Side-chain replacements in a minibinder against a Rheinheimera toxin

The target was a toxin from Rheinheimera, possibly a single domain of it.

Target sequence: MLTLQLSEQSKEDLTVIADFTLAEFGEYQAYIYYQQLLKMFDLLCTQPLLGKDCSDIRTGVRRIVHRSHCIYYRVKGDTLLILRILSRWQDPLAKLR

Starting binder sequence: MSEIEKGARRFAERLPEEEREDFVRVALRVAEEEGVSESQANDREFLQLALKEHLLERFERAAQ

Co-folded model of the target and the binder:
Amino acid sequence: MLTLQLSEQSKEDLTVIADFTLAEFGEYQAYIYYQQLLKMFDLLCTQPLLGKDCSDIRTGVRRIVHRSHCIYYRVKGDTLLILRILSRWQDPLAKLR
Amino acid sequence: MSEIEKGARRFAERLPEEEREDFVRVALRVAEEEGVSESQANDREFLQLALKEHLLERFERAAQ
Repeated sequence: MLTLQLSEQSKEDLTVIADFTLAEFGEYQAYIYYQQLLKMFDLLCTQPLLGKDCSDIRTGVRRIVHRSHCIYYRVKGDTLLILRILSRWQDPLAKLR
Repeated sequence: MSEIEKGARRFAERLPEEEREDFVRVALRVAEEEGVSESQANDREFLQLALKEHLLERFERAAQ
């Protein structure tokens, strides 16, 4: 089981997601969305190969769709590093580093 | 007990029992940082901000 880590950019992405879900759906749905997102991160820590290989974007990057967002991540040693959590219609090439 | 804490505890009833004290702690910190007055204790904007910070804190705690 890998240890979860968040990039500084993914922390910003979570802020944007919170603002969006609270504005669009309210407190209860925002809470549920975040619960499900945390469960997805736990799953990736146990099964890091679930996401698709996206090495064409950046070496070692994988992507998995979670509802209206894509989670971009990579494995680094015993760490699962969440790189970005972007809306499905955002351009990942413009946002990934 | 302040009106901020009373309001936070009332809102926390929407959350699972194991998260309620954490939410109240976050709400009190947010109120102090943002300068929320006692008369704003039940403002939707304040409580939503407190909920946002609570959710973000859960992610940061899950990450190391």

All structures and binding effects described here were predicted by computation, and none is an experimental finding.

1. The first mutant changed the binder's R to Y at position 14 (helix 1) and K to N at position 52 (helix 3). It ranked far worse than the starting design, the initial reference, and could not be placed reliably on the target. R14 had only grazed target E27, whereas K52 had lain against target A18 and formed a salt bridge with D19. Losing that charge pair was a plausible cause, although the replacements were not separated.

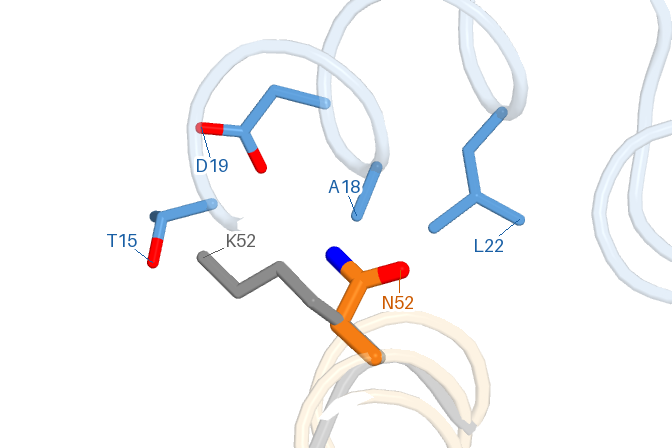
K to N at position 52, laid onto the earlier pose near target T15, A18, D19 and L22, with the old side chain gray, the new one orange and target residues blue. In every panel, a dashed line is a polar contact in that particular model; the text follows the consensus of the predictions, so the two can differ.

2. With P to A at loop position 16, and L to G at 56 and A to Q at 62 in helix 3, the modelled interaction became far weaker. No dependable pose emerged. P16 had rested on target Y31 and L56 on L14 and Y34, while A62 had hardly reached the target. Glycine removes a nonpolar side chain and tends to destabilize helices, which may have contributed.

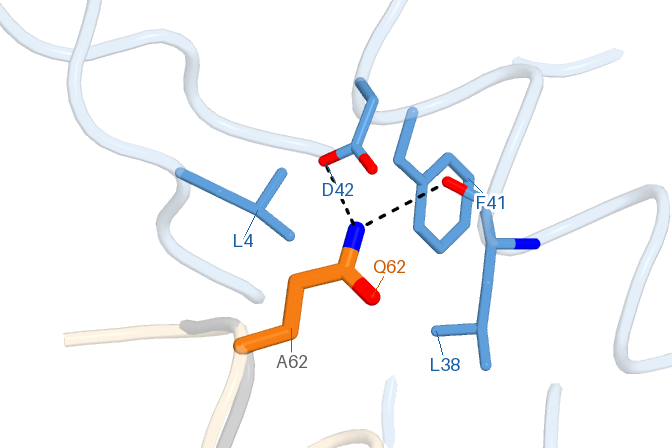
A to Q at position 62, with target L4, L38, F41 and D42.

3. Replacing L with W at position 55, L with F at 56 and the terminal Q with K at 64 gave a far worse ranking and an uncertain pose. The leucines had covered target L14, Y31 and Y34, and Q64 had made a backbone hydrogen bond with target L4. The larger rings may have crowded a closely fitted surface.

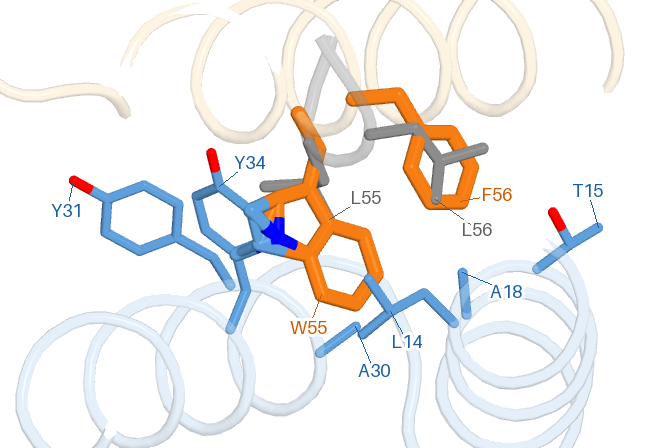
L to W at position 55 and L to F at 56, with target L14, A18, Y31 and Y34.

4. The next mutant combined G to N at position 7 (helix 1), P to Q at 16 and F to M at 59 (helix 3). It ranked far better and became the reference. Position 7 made no lasting target contact before or after. Where proline had only rested on target Y31, Q16 made a backbone hydrogen bond to it and a further hydrogen bond to Q35. The flexible, nonpolar M59 kept the phenylalanine's contacts with target L14, Y34, L37, L38 and F41. Binder R14 and R44 also gained packing on target Y28 and E27, respectively. The new hydrogen bonds offered one explanation, but no replacement could be credited alone.

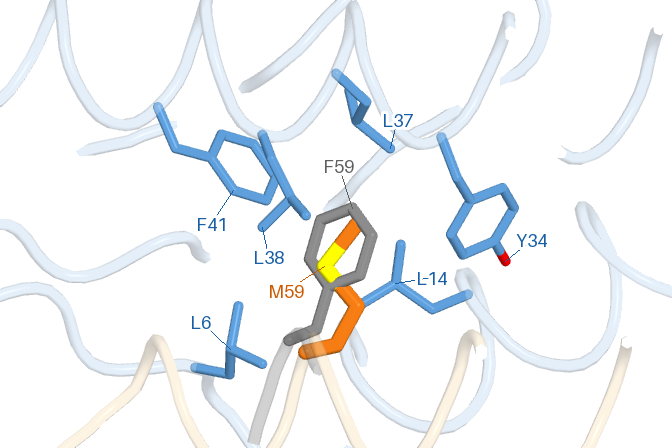
F to M at position 59, among target L6, L14, Y34, L37, L38 and F41.

5. R to Q at position 14, with A to R at 63 in the terminal loop, made the modelled interaction far weaker and left the binder without a reliable placement. R14 had lain on target Y28, and A63 against the strand residues L4, Q5 and L6. A long, charged side chain may have fitted poorly so near those leucines.

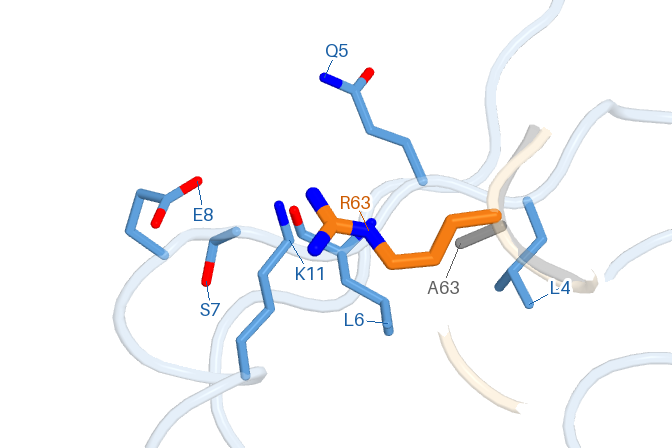
A to R at position 63, laid onto the earlier pose beside target L4, Q5, L6 and K11.

6. A single replacement, H to Y at position 54 in helix 3, ranked better and was carried forward in the new reference. Neither side chain touched the target consistently, although the neighbouring L55 gained contact with target A30. The effect may have been indirect, and the contacts did not establish its cause.

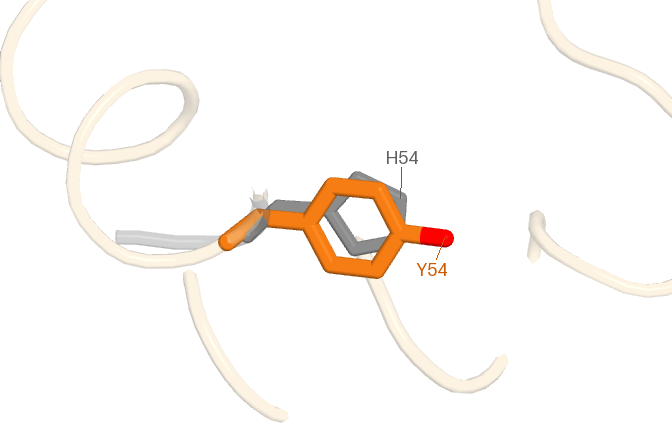
H to Y at position 54, with no target residue near enough to be drawn.

7. R to Q at position 14, now alone, left the ranking essentially unchanged and was not adopted. Glutamine lay on target Y28 as arginine had, so this contact apparently needed no positive charge. This suggested that the arginine at 63 had been the main liability in mutant 5.

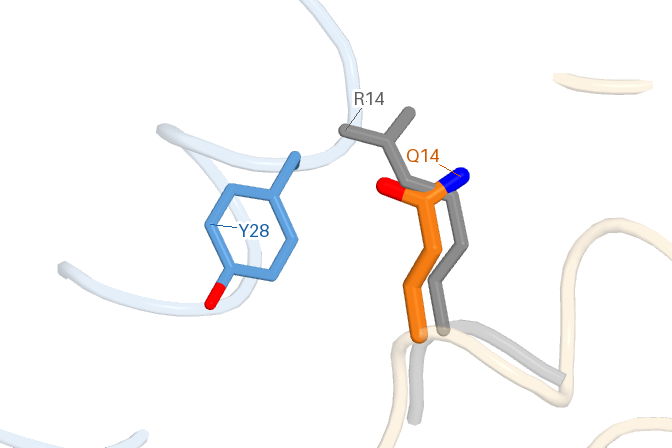
R to Q at position 14, beside target Y28.

8. When R to Q at position 14 was joined by K to R at 52 and L to I at 55, the mutant ranked far worse. Q14 stayed on target Y28, and R52 kept the salt bridge with D19 and the contact with L22. I55, however, retained target Y34 but lost A30 and Y31. Branching close to the backbone may have restricted its reach, although a cost from R52 could not be excluded.

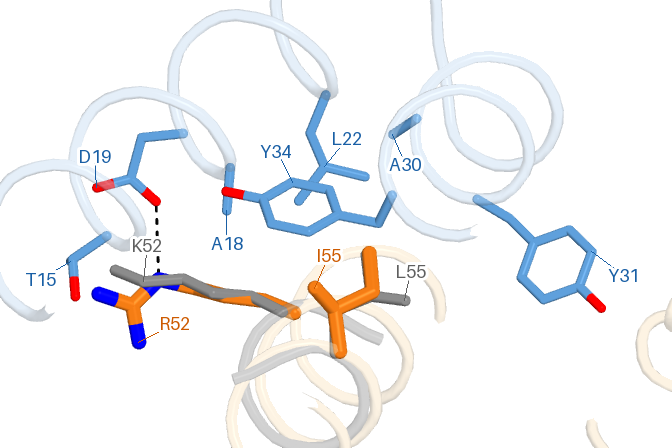
K to R at position 52 and L to I at 55, with target D19, L22, A30, Y31 and Y34.

9. The modelled interaction was far weaker after R to F at position 14, E to K at 60 and A to I at 62. F14 spread from target Y28 onto E27 and Y31, and I62 settled against L38. Yet K60 scarcely reached target K11, against which E60 had lain, presumably because like charges repel. Binder R44 and L47 also lost target E27, including R44's salt bridge. The added nonpolar contacts evidently did not compensate.

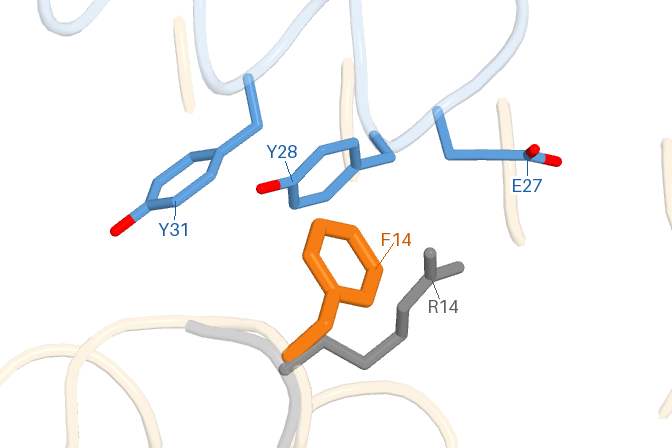
R to F at position 14, with target E27, Y28 and Y31.

10. F to N at position 11 (helix 1) and M to R at 59 together ranked far worse. No trustworthy pose was obtained. F11 had lain against target E27, and M59 in the hydrophobic patch around L14, L37 and F41. Burying a charge there would probably be costly, and losing the ring at 11 may have added to the penalty.

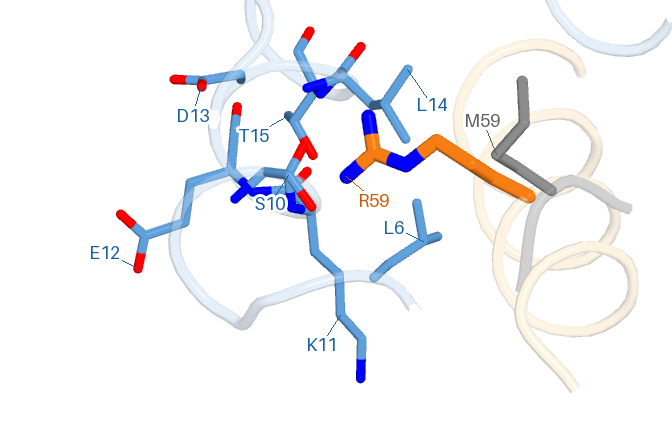
M to R at position 59, laid onto the earlier pose near target L6, K11, L14 and T15.

11. A mutant with L to Q at position 51 and L to I at 56, both in helix 3, also ranked far worse. The leucines had contacted target E27 and L14, respectively. Isoleucine preserves nonpolar character but alters shape, while glutamine adds polarity. With the pose uncertain, the responsible change could not be identified.

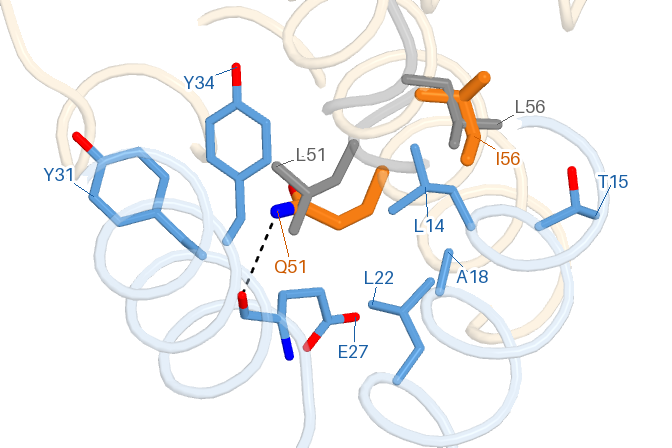
L to Q at position 51 and L to I at 56, with target L14, T15, L22 and E27.

12. Q to L at position 16 made no appreciable difference to the modelled interaction, and glutamine was retained. Leucine preserved the backbone hydrogen bond to target Y31, suggesting that the main chain mattered more here than the side-chain amide.

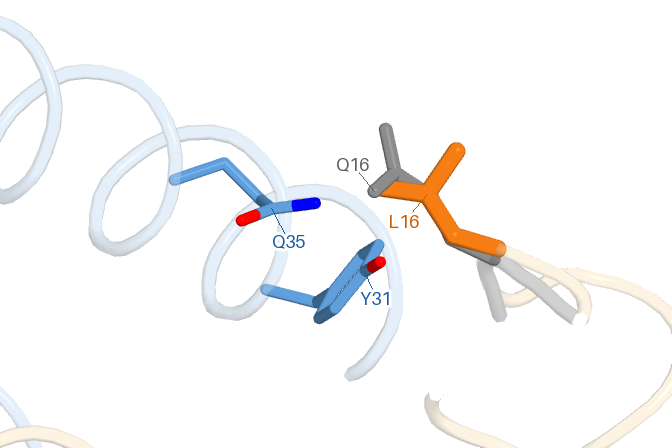
Q to L at position 16, near target Y31 and Q35.

13. E to R at position 60 and Q to I at 64 produced a far worse ranking, with no reliable pose. E60 had adjoined target K11, while Q64 had touched T3 and bonded to the backbone of L4. As in mutant 9, a positive charge beside K11 was a likely liability, though the isoleucine might also have disturbed the terminus.

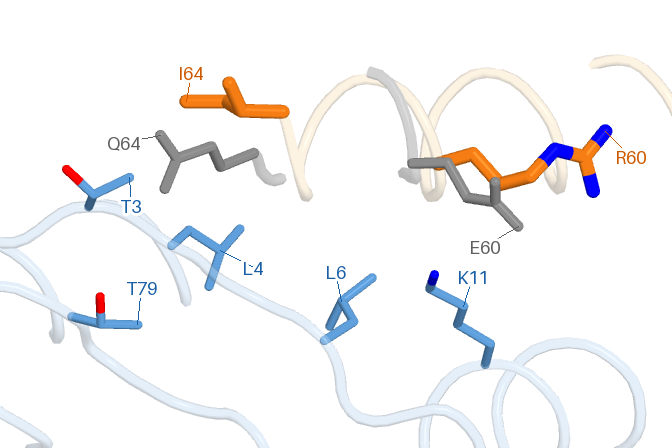
Q to I at position 64 and E to R at 60, with target T3, L4, L6 and K11.

14. Two adjacent loop replacements, L to A at position 15 and Q to F at 16, left the modelled interaction far weaker. Position 15 shifted from target Y31 to Y28, and F16 lay against Y31 without the backbone hydrogen bond. Binder R14, R44 and Q48 also lost packing contacts. Exchanging bulk between these neighbours may have displaced the loop.

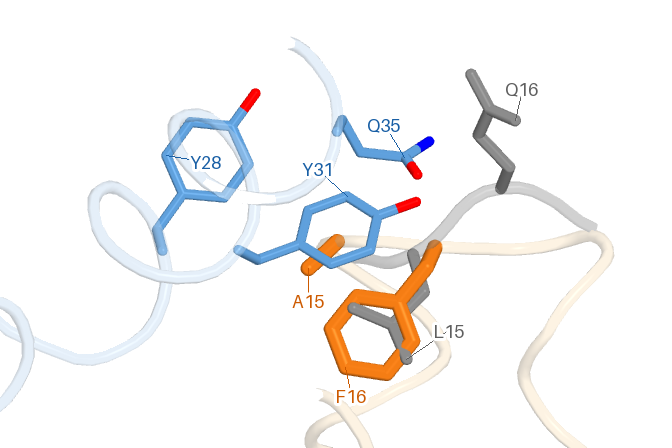
Q to F at position 16 and L to A at 15, with target Y28, Y31 and Q35.

15. Q to R at position 48 and L to T at 51, both in helix 3, strengthened the modelled interaction, and this mutant became the reference. R48 kept glutamine's contact with target L22, and its hydrogen bond to E27 now involved the backbone. T51 touched both L22 and E27, where leucine had touched only E27, and binder F11 gained target Y28. The smaller threonine may have allowed a closer fit, but the two contributions were not separated.

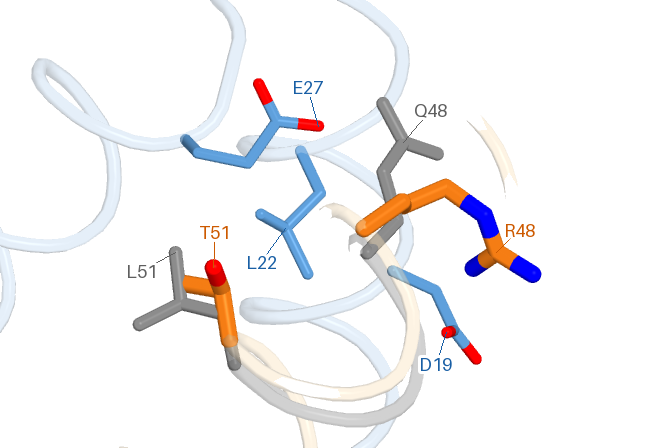
Q to R at position 48 and L to T at 51, with target D19, L22 and E27.

16. With L to F at position 55 and M to I at 59, the mutant ranked worse. F55 kept target Y34 but exchanged A30 and Y31 for L14, A18 and L37. I59 gained target L6 but lost Y34 and L37, and binder L56 and E60 lost T15 and K11, respectively. Both replacements were nonpolar, so shape was the probable difficulty.

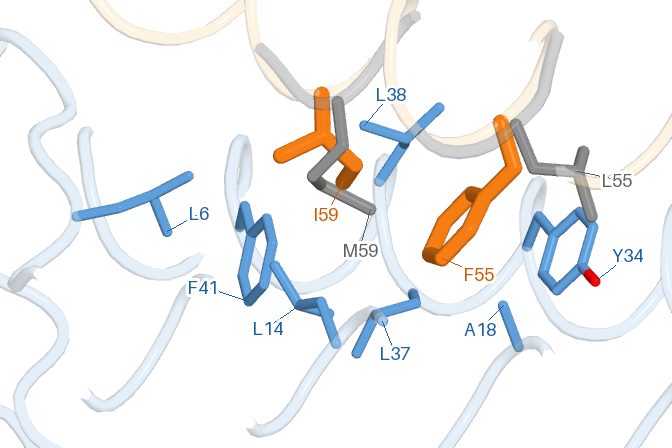
M to I at position 59 and L to F at 55, with target L6, L14, A18, Y34 and L37.

17. Restoring two starting residues, Q to P at position 16 and T to L at 51, ranked far worse. P16 still touched target Y31 but lost the backbone hydrogen bond, consistent with proline's lack of an amide hydrogen. L51 kept target L22 and E27. Binder R48 traded its backbone hydrogen bond with E27 for a salt bridge, and binder E19 lost its hydrogen bond to Q35. The altered bonding may explain the decline, but neither reversal was tested alone.

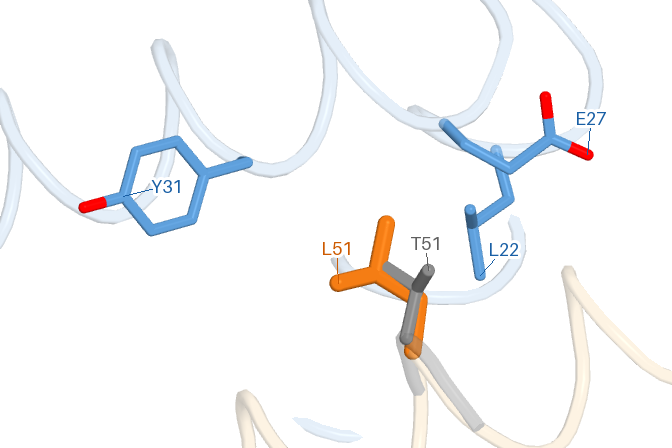
T to L at position 51, with target L22, E27 and Y31.

18. L to F at position 47 in helix 3 weakened the modelled interaction. Leucine had lain against target E27, which phenylalanine only brushed, and binder F11 lost target Y28. The rigid ring apparently fitted this edge of the interface less well.

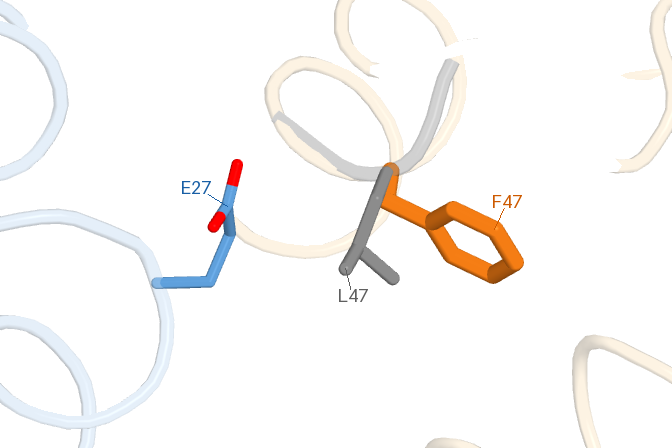
L to F at position 47, beside target E27.

Mutant 15 was the best design overall, ranking far better than the start with a confidently predicted interface. It carried N7, Q16, R48, T51, Y54 and M59.

Final binder sequence: MSEIEKNARRFAERLQEEEREDFVRVALRVAEEEGVSESQANDREFLRLATKEYLLERMERAAQ

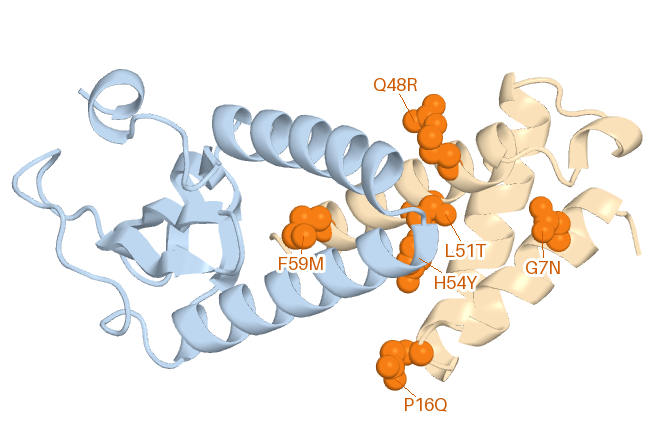
The final complex, with the target pale blue, the binder pale orange and side chains that differ from the start as orange spheres.

Against this target, the predictions favored nonpolar side chains of suitable shape along binder helix 3: methionine at 59 for target L14, Y34, L37, L38 and F41, leucine at 55 for A30, Y31 and Y34, and leucine at 56 for L14 and T15. Around them, the preferred design paired binder K52 with target D19 and binder E60 with target K11, and hydrogen-bonded binder R58 to Q35. The R48 and T51 pair suited target L22 and E27, with leucine preferred to phenylalanine at 47. Tyrosine was favored over histidine at 54 and ultimately lay against target Y31.

That same target tyrosine was held by binder L15, E19 and a backbone hydrogen bond from position 16, where glutamine or leucine served about equally. Target Y28 accepted arginine or glutamine at 14, alongside binder F11. At the terminus, a small residue at 63 and the backbone of Q64 met the target strand around L4.

The predictions argued against proline at 16, positive charge at 59, 60 or 63, and aromatic or β-branched replacements at 55 and 56. These cautions came from mutants with several replacements, so they remained inferences about the individual positions.